The target in this case was ribose 5-phosphate isomerase B from *Candidatus* Woesearchaeota archaeon, an enzyme that interconverts ribose 5-phosphate and ribulose 5-phosphate; the chain shown may be one domain of it. The binder was a nanobody of 114 residues. Both chains are numbered sequentially from their first residue, so antibody numbering schemes do not apply.

Target sequence: MKHIQGFIASDHRGFWLKDYLKHKYPLIDLGTFDDSKRVDYPDYAKKLCNLVKKENSKGILICGTGIGMSIAANRYKGIRAALCRDERDAEMARTHNDANVLVLAGDFIKGARADKIVEVFFKTRFSQETRHKNRIKKLG

Starting binder sequence: QVQLVESGGGLVQAGGSLRLSCAASGSISSDNPMGWYRQAPGKQRELVAAIFSSGRTVYADSVKGRFTLSRDNAKNTVYLQMNSLKPEDTAVYYCNVITSSEYWGQGTQVTVSS

The two are predicted to dock like this:
Amino acid sequence: MKHIQGFIASDHRGFWLKDYLKHKYPLIDLGTFDDSKRVDYPDYAKKLCNLVKKENSKGILICGTGIGMSIAANRYKGIRAALCRDERDAEMARTHNDANVLVLAGDFIKGARADKIVEVFFKTRFSQETRHKNRIKKLG
Amino acid sequence: QVQLVESGGGLVQAGGSLRLSCAASGSISSDNPMGWYRQAPGKQRELVAAIFSSGRTVYADSVKGRFTLSRDNAKNTVYLQMNSLKPEDTAVYYCNVITSSEYWGQGTQVTVSS
């Protein structure tokens, strides 16, 4: 809990999962702030990714399937966004890929499962193995 | 239940300064991050500045170097010092307890004339 801090954003389809998570974890909410209006997920990916890079922090992006947020976030140099469906994905994203943005599918991921994914993502350290560092360097 | 009261807004000429205050009534732990958001007419609400329980501050690019966020935990109050104000800073400013999406204040209007 104390080590889980960063940024969170969603489109309208990820709103309720975002709302659930920010009630439990000290995440700075970047929007959307209203589930009644349709919004464009790339706008929120841009806002979050900029702050993740600038602050050398971690963030969470949520849309319906997570696919759009994953695509959008990975357009930003220095962002390594991982769409995680379970805690194993989150662990691997951190240990192997030094992922700094967690992407969640708001349509499919609920309550306690989201908690496990988030907690594993934020507490798992990058392995620092040379082979992983070299691969990450090739991503740019 | 927490209630938030923003104050300190007003009309100011470009280049001027304002100090916003956010006083929380009710039980807020110093462990709760707090932040300022703003919303201009026709635009979406956006983060301006936030302060974590550690004291670490985060600023939007548009205000960095001009705005300073501070926190007085004894008074349950967060301050936003706004210097070198620009017309594009015109908005209703809201404070928020970051760990609860439903604790918004009424907002305080800041109007910056050119």

The structures and the binding outcomes given here were all computed, with each outcome read from a predicted complex; nothing was measured.

In the starting model, the nanobody lay against a largely greasy patch of the target, formed by Phe7, Pro26, Ile28, Leu30 and Phe33 and edged by the charged residues Lys54 and Glu55. From CDR1, binder Pro33 rested on target Pro26. From CDR2, Phe52 covered target Gln5 and Ile28, Val58 sat against Phe7 and Glu55, and Arg56 formed a salt bridge with Glu55. The binder's framework contributed much as well: Tyr37, Arg45 and Trp104 lay on target Phe33, Leu47 covered Ile28 and Leu30, and Asp61 paired with Lys54. In CDR3, binder Glu102 lay near target Asp19, a residue of the same charge.

The first variant carried asparagine in place of Phe52, leucine in place of Arg56 and glutamine in place of Ser101. With these mutations, the binder was predicted to bind the target less tightly, and the starting design remained the parent. Phe52 had covered target Gln5 and Ile28, Arg56 had held Glu55, and Ser101 had only grazed Lys22. The model could not place the variant reliably, so its new contacts are unknown. Asparagine, small and polar, was probably a poor substitute for an aromatic ring over Ile28, but the three changes cannot be separated.

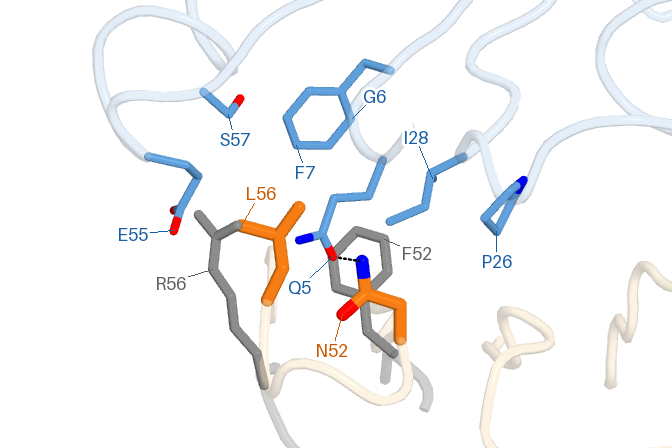
Asparagine in place of Phe52 and leucine in place of Arg56, with the old side chains in gray, the new ones in orange, and target residues including Gln5, Ile28 and Glu55 in blue. These views use one predicted model apiece and draw its polar contacts as dashes; the text counts only contacts that most of the models share.

The second variant placed tryptophan at Phe52 and asparagine at Val58, both in CDR2. Per the model, this pair probably lowered affinity for the target by a wide margin, and the parent was kept. Val58 had been lodged against target Phe7 and Glu55, beside the ground covered by Phe52. No dependable pose emerged for the variant. A likely contributor was the polar asparagine facing Phe7, where valine had offered a hydrophobic surface; the share owed to tryptophan stays open.

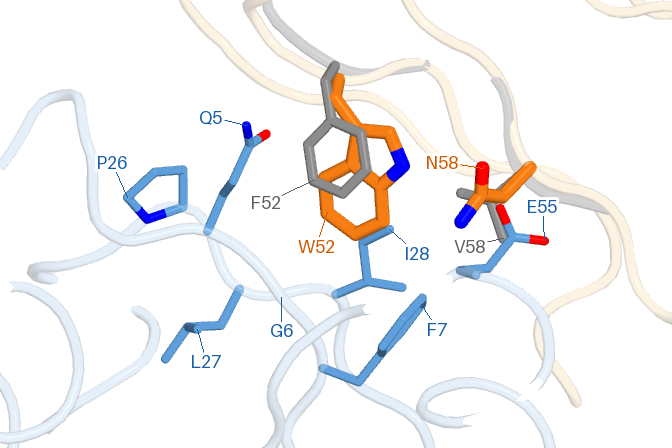
Tryptophan in place of Phe52 and asparagine in place of Val58, laid onto the earlier pose near target Gln5, Phe7, Ile28 and Glu55.

Next came leucine in place of Phe52, histidine in place of Val58 and, in CDR3, phenylalanine in place of Ile98. Compared with the parent, this variant was ranked far worse in predicted binding, and it was set aside. Ile98 had made only light contact with target Lys22, Leu27 and Ile28, whereas Phe52 and Val58 had been well engaged. The new arrangement could not be modelled with confidence. Leucine kept position 52 hydrophobic but gave up the aromatic ring, which may have mattered.

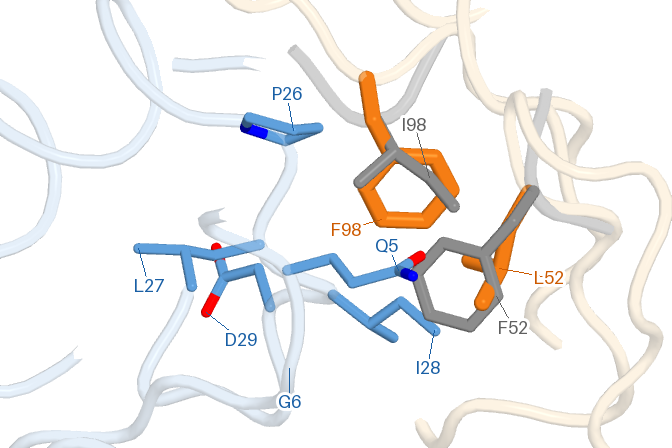
Leucine in place of Phe52 and phenylalanine in place of Ile98, laid onto the earlier pose near target Gln5, Pro26, Leu27 and Ile28.

Another CDR2 variant combined proline in place of Ala50, serine in place of Thr57 and threonine in place of Val58. It was predicted to bind the target far less tightly than the parent, which therefore stood. Ala50 had rested on target Ile28 and Val58 on Phe7 and Glu55, while Thr57 had merely brushed Glu55. Again the pose was too uncertain to read. Threonine is close to valine in size but more polar, a plausible handicap beside Phe7, though proline at position 50 may have been just as costly.

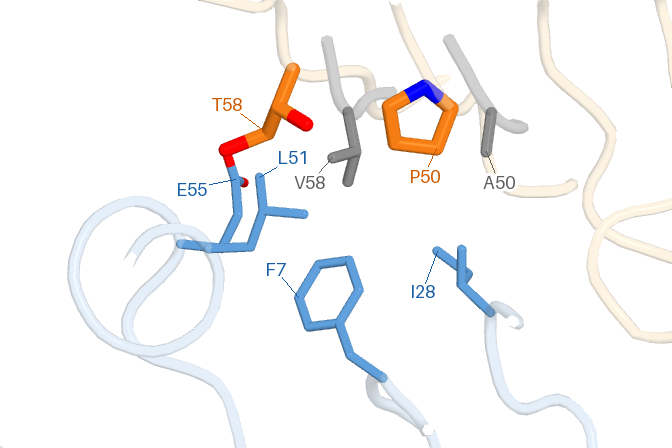
Threonine in place of Val58 and proline in place of Ala50, near target Phe7, Ile28, Leu51 and Glu55.

The following variant had threonine in place of Ser54, lysine in place of Arg56 and, in CDR3, alanine in place of Thr99. Together these mutations were a predicted gain for binding, and the variant became the new parent. The contacts do not readily explain why. Lysine kept the positive charge at position 56 but only grazed target Glu55, without the salt bridge and hydrogen bond of arginine. Thr54 gained a light touch on Gln5, Ala99 kept a slight one on His23, and binder Asp61 no longer lay closely against Lys54.

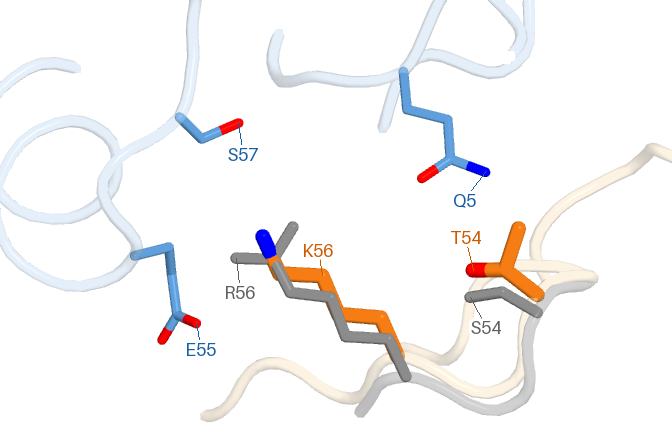
Lysine in place of Arg56 and threonine in place of Ser54, near target Gln5, Glu55 and Ser57.

On this parent, isoleucine replaced Pro33, tyrosine replaced Phe52 and threonine replaced Glu102. The consequence for predicted binding was a large loss, and the parent was unchanged. The nanobody shifted on the target. Ile33 moved from Pro26 to Ile28, and Tyr52, instead of covering Gln5, Gly6 and Ile28 as Phe52 had, lay on Asp29 and formed a hydrogen bond to its backbone. Thr102 only skimmed Leu51 and Glu55. Tyrosine's added polar group may have favored this other placement, but the mutations were made together.

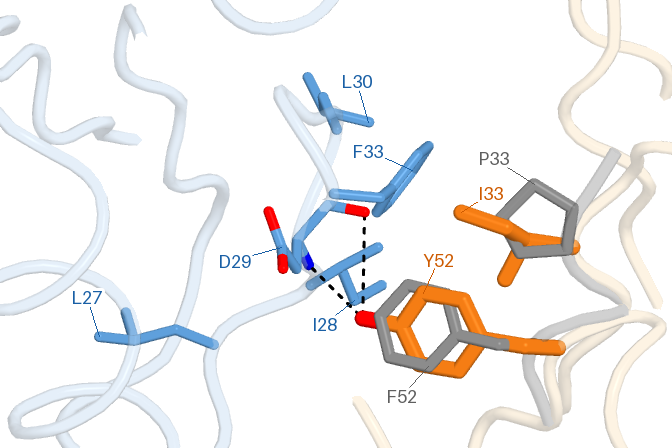
Tyrosine in place of Phe52 and isoleucine in place of Pro33, with the old binder laid onto the new pose near target Ile28, Asp29 and Phe33.

A smaller change followed in CDR2: tyrosine in place of Thr54 and phenylalanine in place of Tyr59. With both, the binder appeared to bind the target less tightly in the model, so neither was carried forward. Thr54 had only touched target Gln5, while Tyr54 lay firmly against it. Position 59 kept the same faint contact with Leu51 before and after. The contacts therefore give no reason for the loss, and they show that more contact at one position need not mean a better predicted binder.

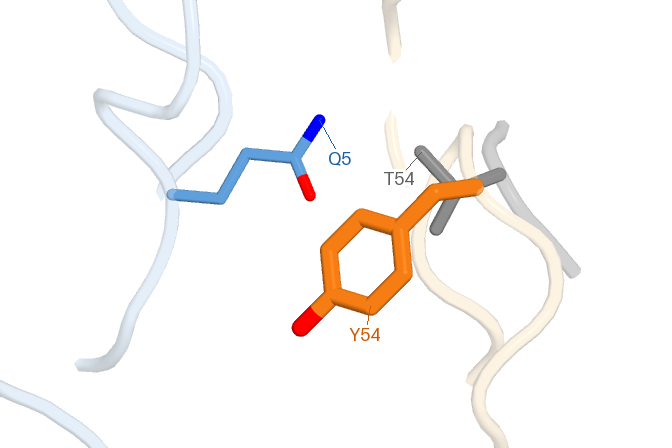
Tyrosine in place of Thr54, near target Gln5.

Leucine was then tried in place of Phe52, together with threonine in place of Tyr59 and leucine in place of Ala99. Per the model, the combination probably lowered affinity for the target greatly, and the parent held its place. Leu52 still covered Ile28 but lost Gln5 and Gly6, and the whole pose shifted. Thr59 gained a hydrogen bond from its backbone to target Lys54, and Leu99 touched His23 as lightly as alanine had. The narrower reach of leucine at position 52 is a reasonable, though unproven, explanation.

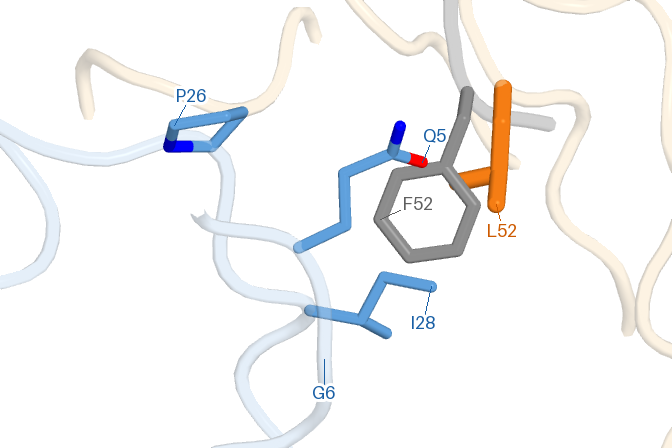
Leucine in place of Phe52, near target Gln5, Gly6, Pro26 and Ile28.

In the next variant, valine stood in place of Phe52, tyrosine in place of Thr54 and aspartate in place of Ser101. Set against the parent, it was predicted to be far worse and was dropped. Val52 stayed on target Ile28 but no longer reached Gln5 or Gly6, and binder Ala50 also lost its contact with Ile28. Tyr54 brushed Lys2 and Gln5, and Asp101, like the serine before it, barely met His23. Valine is much smaller than phenylalanine, which probably left this surface less well covered.

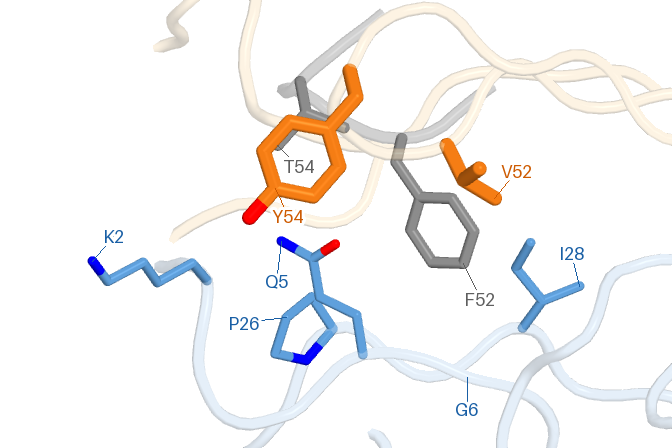
Valine in place of Phe52 and tyrosine in place of Thr54, near target Lys2, Gln5, Gly6 and Ile28.

Two CDR2 mutations came next: glutamine in place of Thr54 and glutamate in place of Val58. This variant was predicted to bind the target much less tightly than the parent, which was retained. Thr54 had made slight contact with target Gln5, and Val58 had rested on Phe7 and Glu55. The new side chains could not be placed with confidence. Glutamate would bring a negative charge to a site bordered by the target's own Glu55, so repulsion is a likely part of the loss.

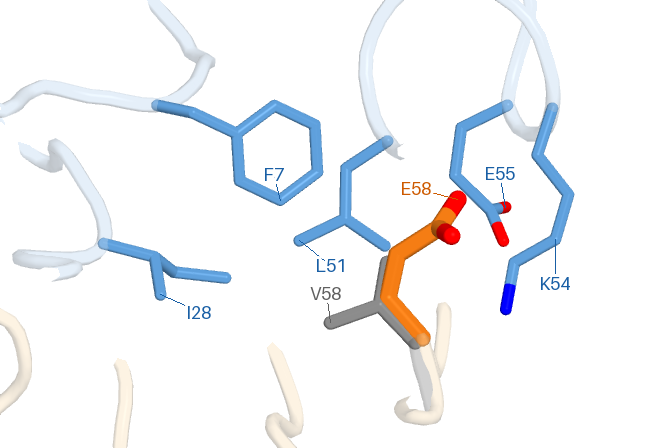
Glutamate in place of Val58, laid onto the earlier pose near target Phe7, Ile28, Lys54 and Glu55.

Leucine returned in place of Phe52, now with lysine in place of Thr54 and isoleucine in place of Ser101. The trio was a large predicted loss for binding, and the parent remained. This time Leu52 covered both Gln5 and Ile28, missing only Gly6. Lys54 touched target His3 and Gln5 lightly, and Ile101 had no lasting contact where Ser101 had grazed His23. These modest differences do not account for so large a drop, although the missing aromatic ring may again have contributed.

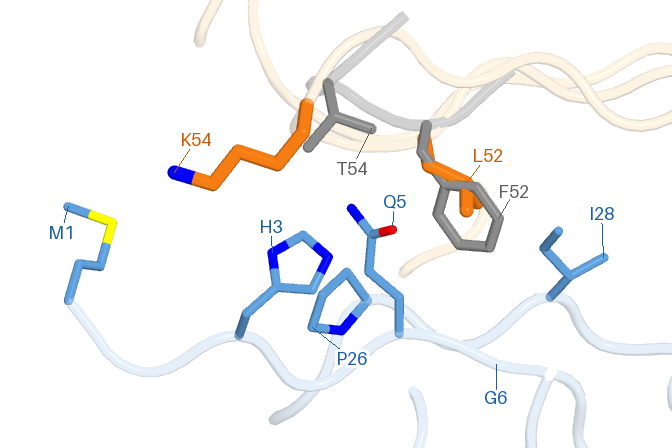
Leucine in place of Phe52 and lysine in place of Thr54, near target His3, Gln5, Gly6 and Ile28.

The next variant combined isoleucine in place of Lys56, phenylalanine in place of Tyr59 and valine in place of Ile98. The consequence was better predicted binding, and all three mutations passed into a new parent. Val98 lay against target Lys22 and His23, where Ile98 had only grazed Lys22. Phe59 gained a backbone hydrogen bond to Lys54, while Ile56 left Glu55 and lightly touched Gln5. The firmer CDR3 contact may have helped, but no single mutation can claim the gain.

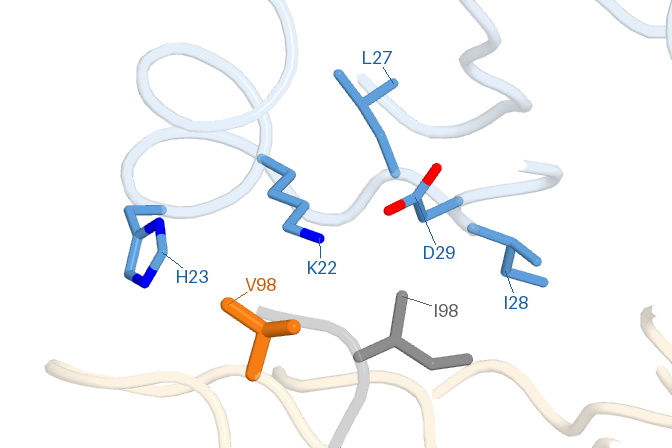
Valine in place of Ile98, near target Lys22, His23, Leu27 and Ile28.

From this parent, leucine replaced Thr54, leucine replaced Phe59 and glutamine replaced Glu102. With these mutations, the binder was predicted to bind far less tightly, and the parent stood. In that parent, Glu102 had a mixed role: it paired with target Lys22 and its backbone bonded to His23, yet it also lay near the like-charged Asp19 and Asp29. Phe59 had its backbone bond to Lys54, and Thr54 a light touch on Gln5. The variant's pose was unreliable, so the source of the loss is unresolved.

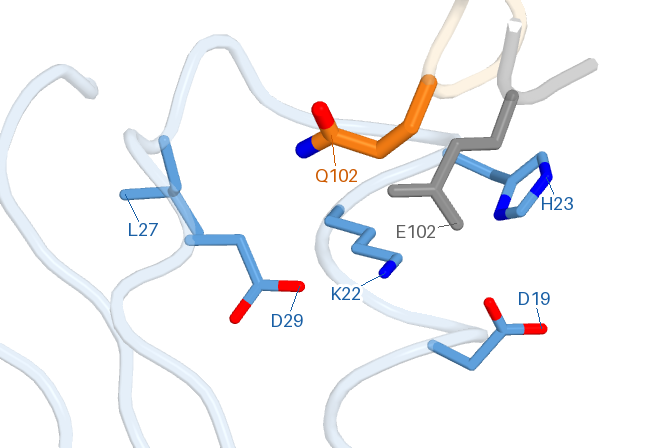
Glutamine in place of Glu102, near target Asp19, Lys22, His23 and Asp29.

Isoleucine in place of Pro33 and threonine in place of Glu102 were then tried as a pair. Per the model, they probably boosted affinity for the target, and the variant became the parent. Ile33 covered Leu27 as well as Pro26 and Ile28. Thr102 kept the backbone bond to His23 and added a second hydrogen bond to that residue, giving up the salt bridge with Lys22. Removing a negative charge from beside Asp19 and Asp29 probably helped. The same two mutations had appeared earlier alongside Tyr52 in a variant that fared badly, which casts some suspicion on that tyrosine, although the parents differed.

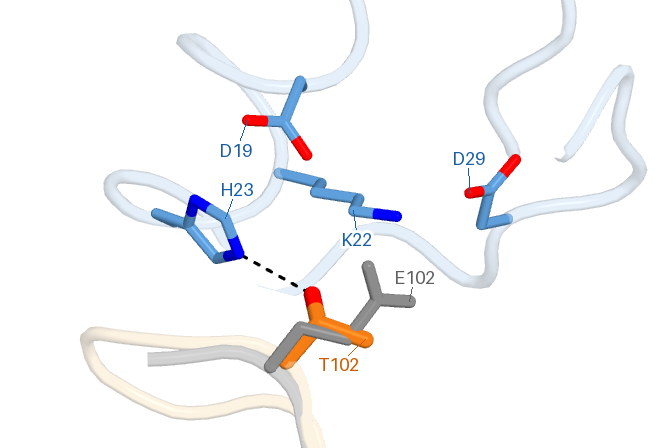
Threonine in place of Glu102, near target Asp19, Lys22, His23 and Asp29.

Glycine in place of Asp31, alanine in place of Val58 and proline in place of Ala99 made up the next variant. Measured against the parent in the model, it came out far worse and was not adopted. Pro99 settled on target Lys24, Tyr25 and Pro26, and Phe52 gained Gly6 and Phe7. Against this, Ala58 lost Ile28, Ile33 lost Leu27, and Thr54 lost its hydrogen bond to Gln5. Gly31 grazed Pro26 just as aspartate had. Alanine's smaller side chain offers less to a hydrophobic site, but the mixed contacts do not settle the matter.

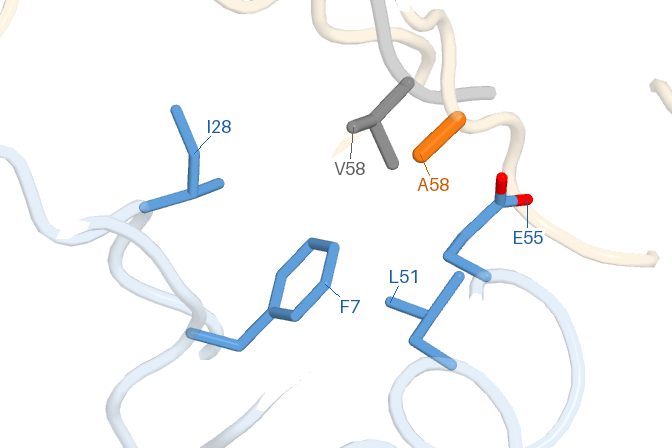
Alanine in place of Val58, near target Phe7, Ile28, Leu51 and Glu55.

Another variant brought valine in place of Asp31, leucine in place of Phe52 and arginine in place of Val58. It was predicted to bind the target far less tightly than the parent, which was kept. Phe52 had covered target Gln5, Pro26 and Ile28, and Val58 had rested on Phe7, Ile28 and Glu55; Asp31 had only brushed Pro26. No trustworthy pose was available. Arginine might in principle have paired with Glu55, but its charge was probably ill suited to the hydrophobic ground between Phe7 and Ile28.

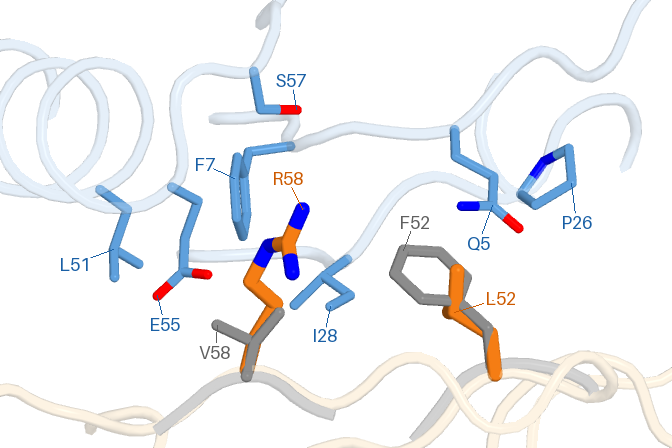
Arginine in place of Val58 and leucine in place of Phe52, laid onto the earlier pose near target Phe7, Pro26, Ile28 and Glu55.

The last variant had methionine in place of Ile33 and threonine in place of Phe52. The pair was a predicted loss for binding, and the parent was left as it was. The binder adopted a different pose, in which Met33 took over much of the ground once held by Phe52, covering Gln5, Gly6, Phe7 and Ile28. Thr52 moved to Glu55, with a hydrogen bond to it. A small polar side chain at position 52 probably could not anchor the original placement, though the part played by methionine is not isolated.

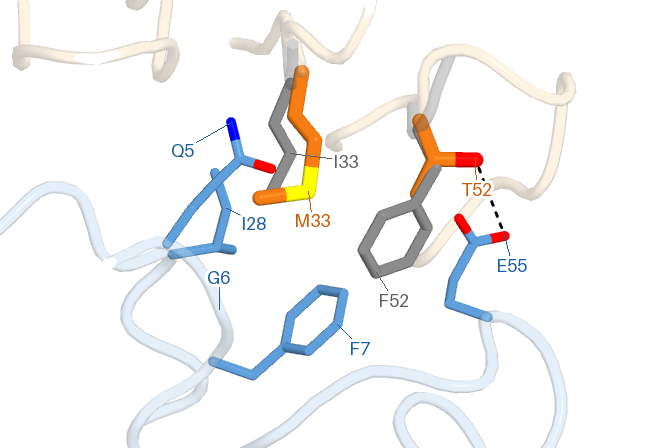
Methionine in place of Ile33 and threonine in place of Phe52, with the old binder laid onto the new pose near target Gln5, Phe7, Ile28 and Glu55.

The best design overall was thus the parent that carried Ile33 and Thr102 together with the mutations accepted before them. It was predicted to bind far better than the starting nanobody, in a confidently modelled pose.

Final binder sequence: QVQLVESGGGLVQAGGSLRLSCAASGSISSDNIMGWYRQAPGKQRELVAAIFSTGITVFADSVKGRFTLSRDNAKNTVYLQMNSLKPEDTAVYYCNVVASSTYWGQGTQVTVSS

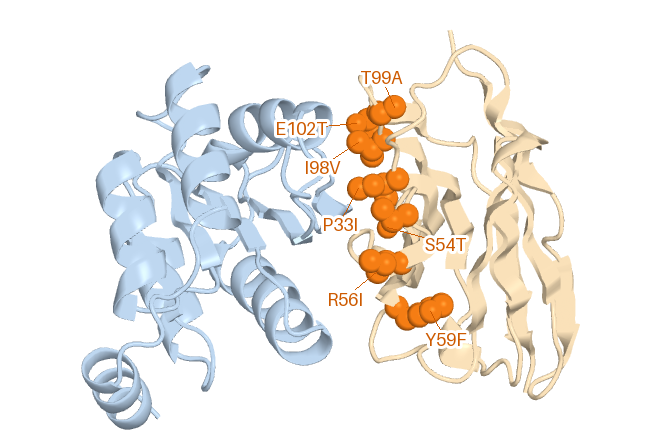
The whole final complex, with the target in pale blue, the binder in pale orange, and the side chains that differ from the start shown as orange spheres.

For this target, the predictions favor a binder that covers the hydrophobic patch around Phe7, Pro26 and Ile28 and meets its polar rim with fitting partners. Binder position 52 appears to want phenylalanine: asparagine, tryptophan, leucine, tyrosine, valine and threonine all accompanied losses, though never alone. Position 58 appears to want valine, since smaller, polar and charged replacements all fell in losing combinations. Isoleucine suited position 33 when paired with Thr102, and a small, uncharged threonine at 102 could bond to His23 without bringing a negative charge near Asp19 and Asp29. Glutamine there, also uncharged, came in a losing set, so neutrality alone may not suffice.

Elsewhere the lessons are looser. At position 54, threonine outlasted tyrosine, glutamine, lysine and leucine, each tested in company. Position 56 did not need its salt bridge with Glu55, as lysine and then isoleucine arrived in improved designs. Phenylalanine at 59 appeared in both a loss and a gain, so its effect seems to depend on its surroundings. The framework contacts, from Tyr37, Arg45 and Trp104 on Phe33, Leu47 on Ile28 and Leu30, and Asp61 with Lys54, were never mutated; they are sensible to keep, but their importance was not tested. Above all, the predictions advise against putting charge or polarity at position 58, giving up the aromatic ring at 52, or counting added contacts as proof of better binding.